The starting design is a 124-residue nanobody directed at a putative Fis-like DNA-binding protein from Gammaproteobacteria.

Target sequence: MSIHNPDPPVDLLPATPLRDHVYETLRIYFHNLGGQAPSNLYDLVQREVEPPLLEIVMQFTRGNQTKAAAILGLNRGTLRKKLRQYGLS

Starting nanobody: QVQLQESGGGLVQPGGSLRLSCAASGRTSDFFALGWFRQAPGKGREFVASIGRLTGFTDYTDSVKGRFTISRDNAKNTMYLQMNNLKPEDTATYYCARLGVDVDSDDDDYIVHWGQGTQVTVSS

Structure prediction before any mutation:
């Protein structure tokens, strides 16, 4: 019923809020290193972004993995792997 | 196995309010959301509301938007549904649920752990 209306264009995303949050998070991360060498930052950022993205899409599709994978642009195998990785299964 | 127990149902007049609770106990498994569903006599269970495990994002079926509010108290391991301005069409058995998926299977089936249900009757 409310899973999929004909969707509005993707340009309905906020123009700046996501990039601002990423910038602020990274600014704080580098400030707090305190002499430590940074490592695995790409993975760190992915692990911050992917769980809320996956969860909201799973809620939107009410657990329908095929529809969730289509919305995310992932194949189902990749979606299932990420859901397990983040405990969202 | 998680155990879900609903409470707070009852008989109420149109325009009235009820607050449903869902207490969880036992070992937990992975899940992406907690939710409320309802079932009127002779009909299937329908989605009412959900709240995301990580984000707290809430989603509602259209017929309850603005009247019902889902919330959660993690310290008490309890989920709530505040139901305001109740209407006769809200009459149903209400079930709390934990929503997950079986990622070890090749099918699209998802796993829902259900509570036992609590009756809500809205009658003039």

Numbering is sequential along each chain, not by an antibody scheme. All structures and binding effects are computed rather than measured, and may be mistaken.

CDR2 lies along the target helix bearing P51, E55 and Q59. From CDR1, F32 rests among the target's M58, Q59, G63 and L88. CDR3 sets V101 against the target's Q65 and terminal S89, then runs an acidic stretch past its basic R76, R80 and R84. Each step mutates the parent sequence, the best design so far, and is carried forward only if it ranks higher.

## Step 1: Positions 54, 55 and 111

The mutations are L to S at position 54, T to G at 55 and I to T at 111. Predicted affinity is lower. Serine hydrogen-bonds to the target's E55 but gives up leucine's packing against target P51 and L88, while glycine loses threonine's hold on target P52 and E55. Position 111 is off the interface, so the stripped CDR2 is the likelier cause.

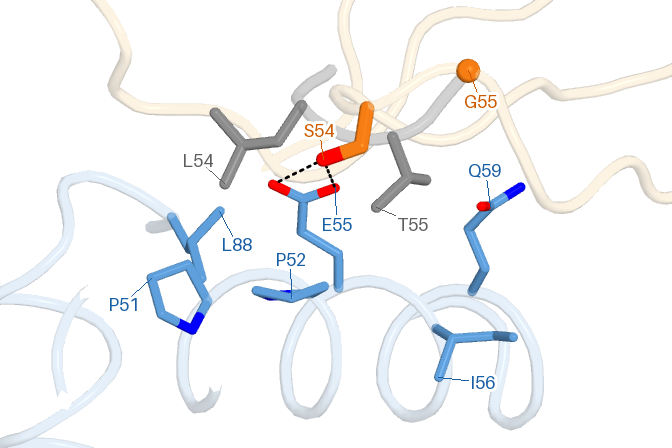
L to S at 54 and T to G at 55 near target P51, P52 and E55, with old side chains gray, new ones orange and target residues blue. In every panel, a dashed line is a polar contact in that particular model; the text follows the consensus of the predictions, so the two can differ.

## Step 2: Positions 30, 51 and 52

D to R at position 30, I to L at 51 and G to D at 52 rank far lower. No reliable binding mode emerges. The original glycine lies beside the target's E55, where an aspartate could bring crowding and charge repulsion, though its share is not isolated.

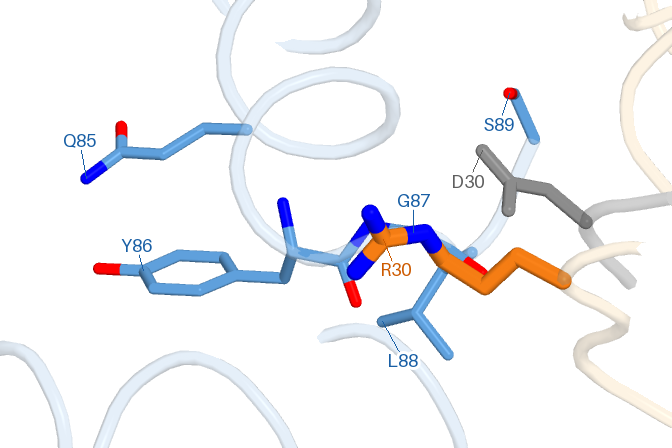
D to R at 30, overlaid on the parent's pose, near target G87 and S89.

## Step 3: Positions 100, 103 and 104

With G to A at position 100, V to L at 103 and D to R at 104, the ranking is essentially unchanged. Alanine skims the target's S89 as glycine did. Leucine keeps most of valine's packing, though not against target L83. Arginine forfeits the salt bridge to target R84, which therefore appears dispensable in this combination.

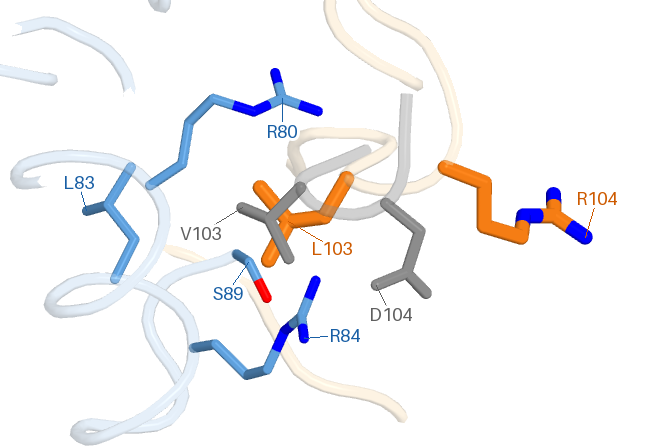
V to L at 103 and D to R at 104 beside target R80, L83 and R84.

## Step 4: Positions 54, 56 and 101

L to A at position 54, G to P at 56 and V to I at 101 are predicted to impair binding. Isoleucine additionally reaches the target's L83, but alanine retains only a backbone bond to target E55, again leaving target P51 without its leucine partner. Proline makes no lasting contact and may constrain the loop.

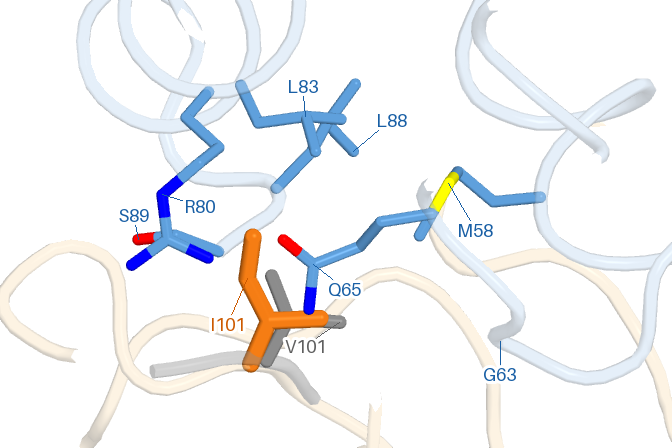
V to I at 101 among target Q65, L83 and S89.

## Step 5: Positions 55 and 101

Changing T to S at position 55 and V to Y at 101 is expected to hurt greatly. The complex can no longer be modelled with confidence. Serine lacks the methyl group of a threonine that lay against target P52, and tyrosine may be too large for the space between target Q65 and S89.

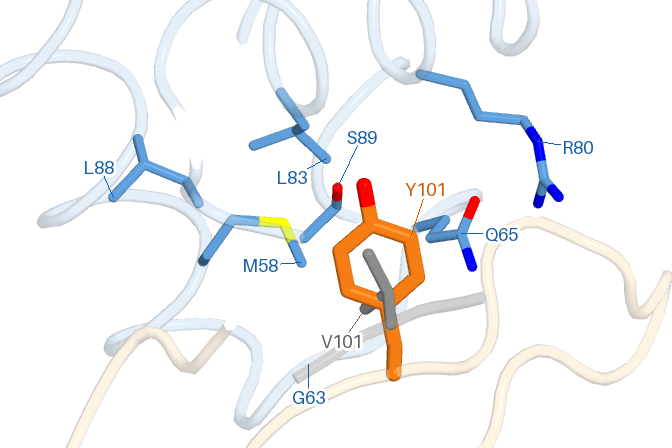
V to Y at 101 with target M58, Q65 and S89.

## Step 6: Positions 51, 101 and 108

I to V at position 51, V to I at 101 and D to R at 108 leave predicted affinity about level. Position 51 stays marginal. Isoleucine again reaches target L83 and now bonds backbone to backbone with target S89, while arginine abandons aspartate's bonds to target T66 and R76. Gains and losses may cancel, and isoleucine seems an unlikely culprit in step 4.

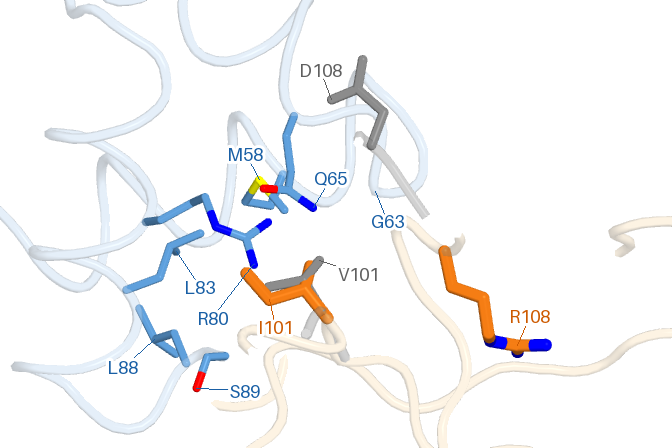
V to I at 101 and D to R at 108, with target Q65, R80 and L83.

## Step 7: Positions 32 and 100

The variant with F to D at position 32 and G to T at 100 ranks much lower. Its placement on the target is uncertain. A charged carboxylate is a poor substitute for a ring lying against target M58 and L88, and branched threonine may crowd target S89.

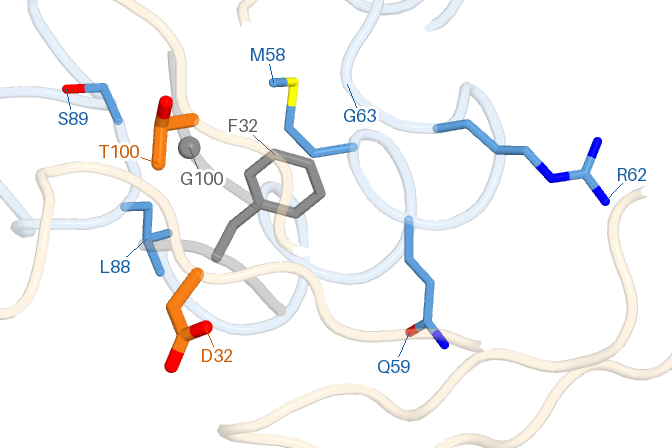
F to D at 32 and G to T at 100 near target M58, L88 and S89.

## Step 8: Positions 30, 99 and 111

D to N at position 30, L to I at 99 and I to T at 111 are predicted to improve binding, and become part of the parent sequence. Asparagine keeps aspartate's contacts with target G87 and S89, and its neutrality may suit the nearby chain terminus. The other two residues lie off the interface. The binder's F31 moves its backbone bond from target S89 to G87, and its V101 and D102 gain backbone bonds to target S89 and Q65, respectively. No single mutation can be credited.

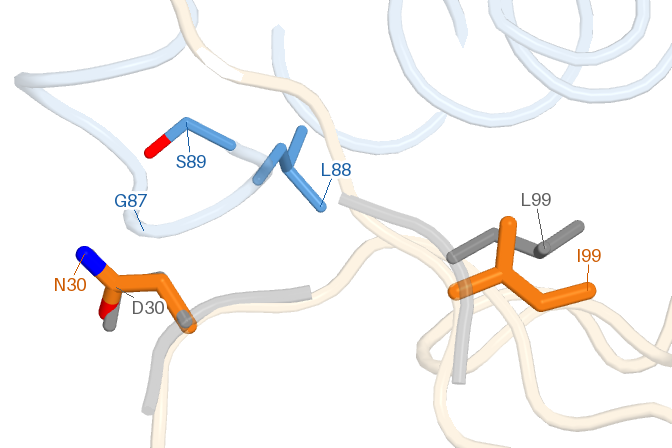
D to N at 30 and L to I at 99, with target G87, L88 and S89.

## Step 9: Positions 53, 54 and 107

After R to N at position 53, L to K at 54 and D to M at 107, predicted affinity is far lower. Asparagine loses arginine's long reach to the backbone of target G87. Lysine still meets target L88 but not P51. Methionine preserves the backbone bond to target R76, which points suspicion toward CDR2.

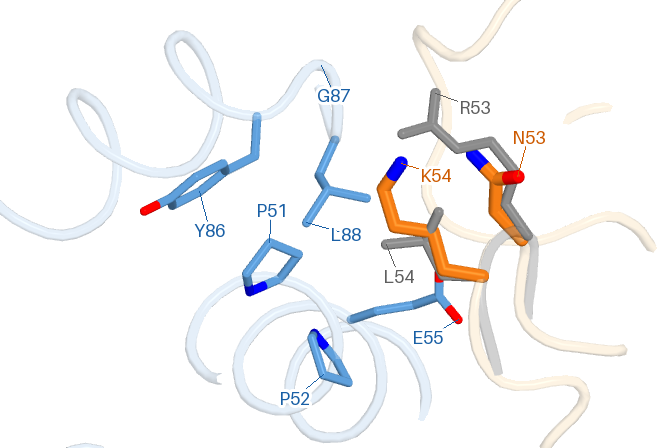
L to K at 54 and R to N at 53 near target P51, E55 and G87.

## Step 10: Positions 32, 53 and 105

F to S at position 32, R to S at 53 and S to N at 105 are expected to hurt severely. The nanobody shifts on the target. The small serines replace neither the ring's packing around target M58 and L88 nor arginine's bond to target G87, and position 105 lets go of target R76 and R80.

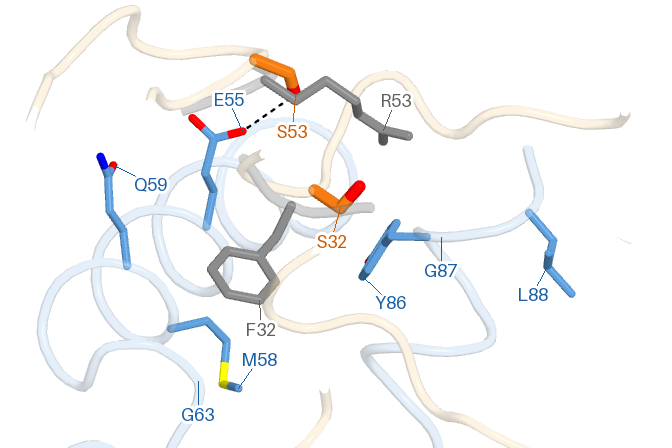
F to S at 32 and R to S at 53 near target E55, M58 and G87.

## Step 11: Positions 107 and 110

D to S at position 107 with Y to R at 110 ranks higher, and both mutations are carried forward. Serine keeps the backbone bond to target R76, which needs no acidic side chain. Where tyrosine only grazed target R62 and G63, arginine lies against both and hydrogen-bonds to the R62 backbone. This closer fit plausibly helps, although the mutations are not tested apart.

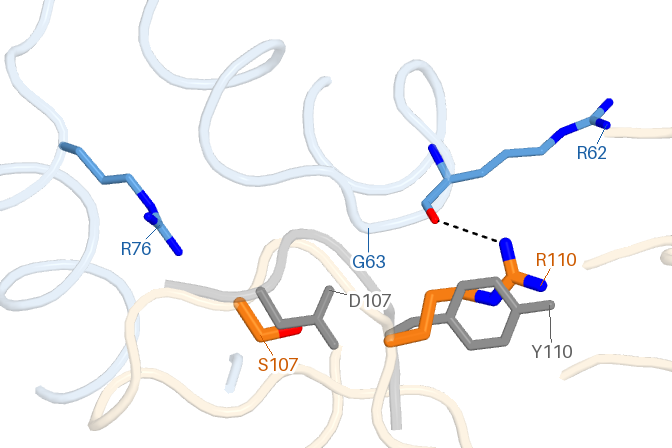
Y to R at 110 and D to S at 107 beside target R62, G63 and R76.

## Step 12: Positions 29, 109 and 112

Predicted affinity is higher with S to G at position 29, D to G at 109 and V to I at 112, and this variant becomes the parent sequence. Of these, only G109 approaches the target, brushing Q65, so direct contacts explain little. The glycines may let the loops settle differently: the binder's D102 and S107 gain backbone bonds to target R80, though its R53 and D108 lose some contacts.

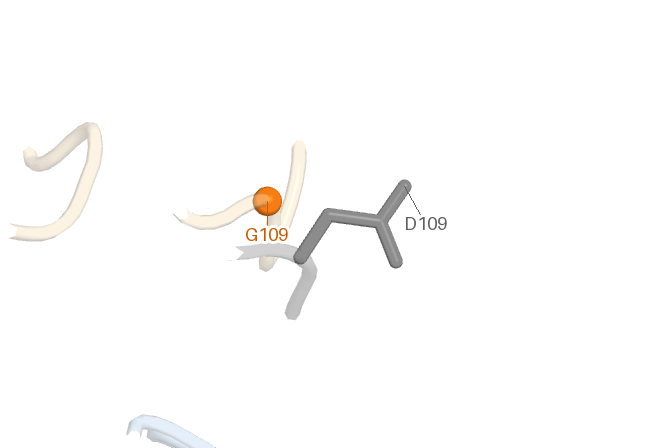
D to G at 109, with no target residue close enough to be drawn.

## Step 13: Positions 30, 54 and 55

N to F at position 30, L to S at 54 and T to S at 55 rank far lower. The binder is displaced, with its new phenylalanine leaving target G87 and S89 for a patch including target M58 and L83. The serines still form hydrogen bonds but lose the packing against target P51, P52 and I56, suggesting that polar contacts cannot replace that nonpolar fit.

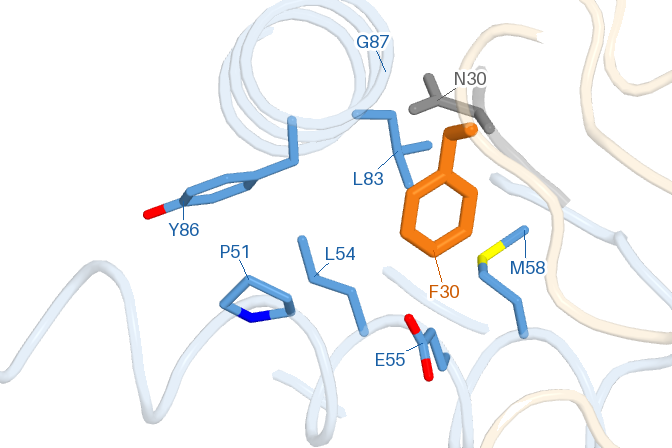
N to F at 30, with the parent overlaid on the new pose, near target E55, M58 and L83.

## Step 14: Positions 56, 100 and 108

G to N at position 56, G to Y at 100 and D to I at 108 are predicted to impair binding greatly. The modelling finds no convincing arrangement. Isoleucine cannot make aspartate's bonds to target T66 and R76, but step 6 tolerated their loss, so bulk at the former glycines may matter more.

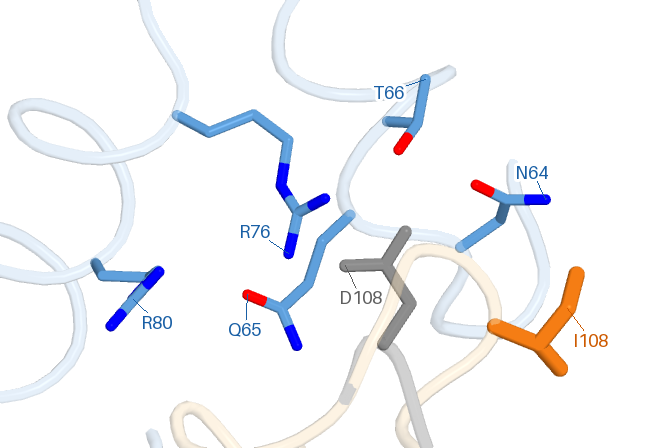
D to I at 108 near target T66 and R76.

## Step 15: Positions 53, 101 and 103

With R to Y at position 53, V to Q at 101 and V to W at 103, predicted affinity is much lower. Tyrosine loses the bond to target G87, and polar glutamine gives up packing against target M58 and G63. Tryptophan reaches target Q65 and L79 but releases R84, so its added bulk does not appear to compensate.

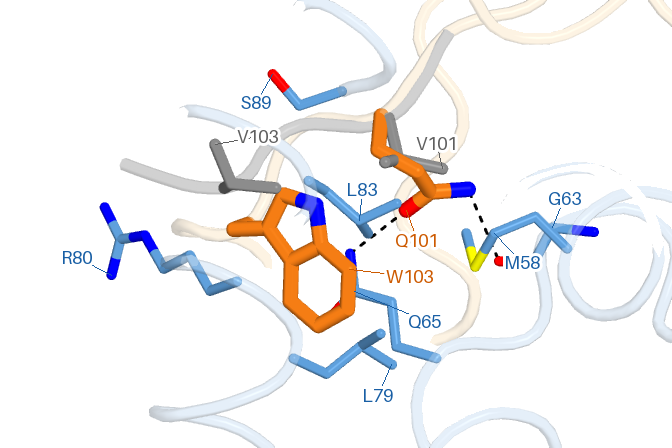
V to W at 103 and V to Q at 101 among target M58, Q65, L79 and L83.

## Step 16: Positions 30, 32 and 51

N to I at position 30, F to H at 32 and I to P at 51 are expected to hurt substantially. No dependable complex is obtained. Isoleucine cannot reproduce asparagine's hydrogen bond to target S89, histidine brings a more polar ring to target M58 and L88, and proline may distort the start of CDR2.

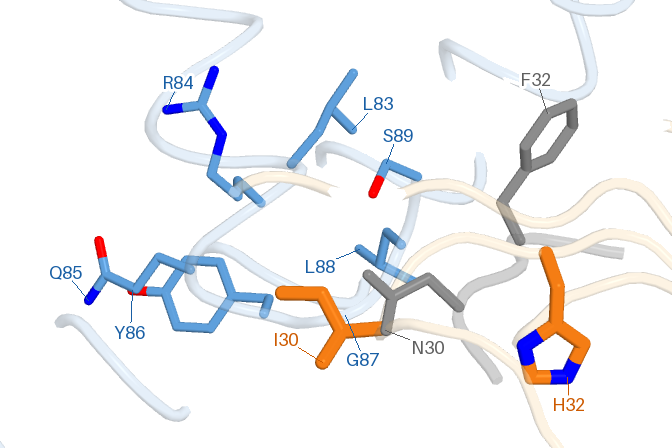
F to H at 32 and N to I at 30, overlaid on the parent's pose, near target G87, L88 and S89.

## Step 17: Positions 31, 52 and 54

The combination of F to S at position 31, G to L at 52 and L to N at 54 ranks far lower. Serine keeps the backbone bond to target G87. Leucine presses against target E55 and Q59 in place of glycine's backbone bond, possibly wedging the binder's F32 and A33 away from that glutamine. Asparagine bonds to target E55 but loses target P51 and L88.

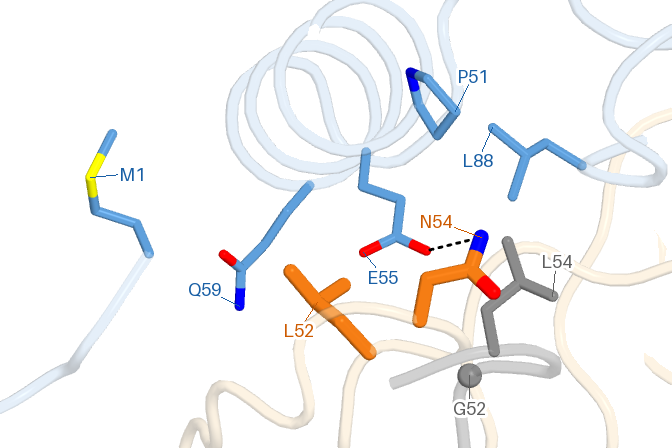
L to N at 54 and G to L at 52 near target P51, E55 and Q59.

## Step 18: Positions 50, 54 and 103

S to N at position 50, L to F at 54 and V to D at 103 are predicted to impair binding sharply. Asparagine preserves the hydrogen bond to target Q59. Phenylalanine, though hydrophobic, meets target L88 without P51, suggesting that shape matters too. Aspartate gains a salt bridge to target R84 but sacrifices valine's broad packing, apparently a poor exchange.

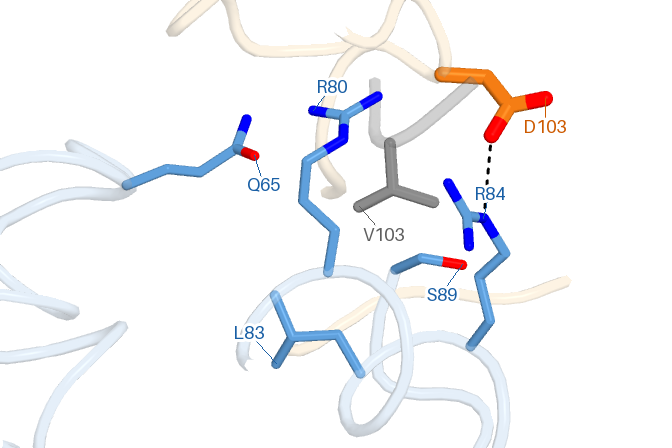
V to D at 103 beside target R80, L83 and R84.

## Step 19: Positions 50, 54 and 100

For S to Y at position 50, L to A at 54 and G to L at 100, predicted affinity is far lower. The binder has no well-defined placement. Alanine again removes leucine's nonpolar surface, while the larger residues may crowd target Q59 and S89.

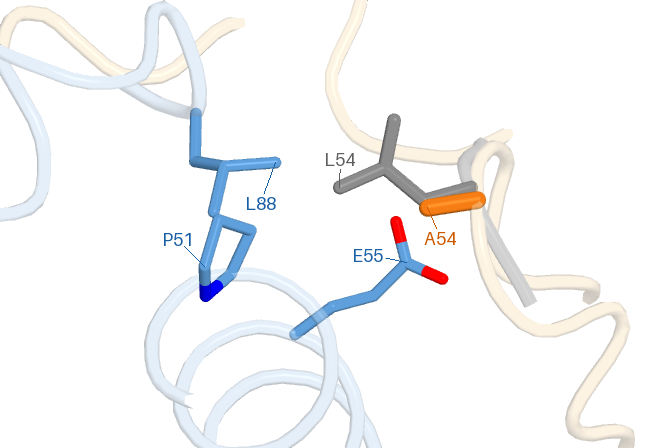
L to A at 54, overlaid on the parent's pose, near target P51, E55 and L88.

## The resulting design

The best design comes from step 12 and combines the mutations of steps 8, 11 and 12. It ranks far higher than the start, and its interface is predicted with moderate confidence.

Final nanobody: QVQLQESGGGLVQPGGSLRLSCAASGRTGNFFALGWFRQAPGKGREFVASIGRLTGFTDYTDSVKGRFTISRDNAKNTMYLQMNNLKPEDTATYYCARIGVDVDSDSDGRTIHWGQGTQVTVSS

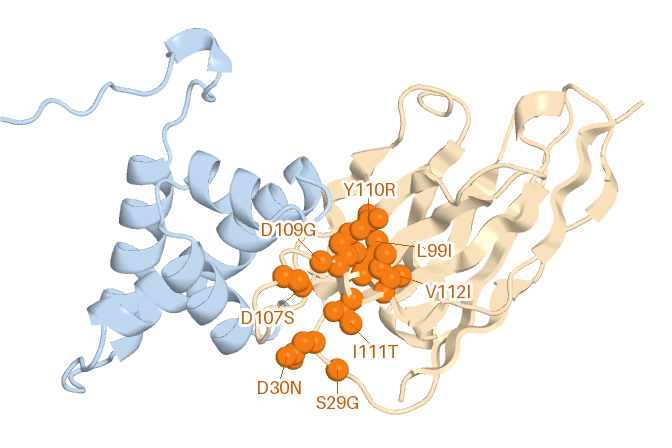
The final complex, with the target pale blue, the binder pale orange and side chains that differ from the start as orange spheres.

Because mutations come in groups, individual preferences remain inferences. The predictions favor keeping a nonpolar core on the binder: F32 against target M58 and L88, L54 against target P51 and L88, and medium aliphatic residues at 101 and 103 toward target Q65, L83 and S89. Around it, they favor the binder's R53 reaching the backbone of target G87, and its T55 both packing against target P52 and bonding to E55. The higher-ranking designs add neutral asparagine at binder position 30, then arginine at 110 beside target G63. CDR3 holds the target's R76 and R80 largely through backbone bonds, and its individual salt bridges appear negotiable.

The predictions disfavor enlarging the binder's G52 or G56, going beyond alanine at 100, placing aromatic residues at 101 or 103, and trading close nonpolar packing for an extra hydrogen bond or charge pair.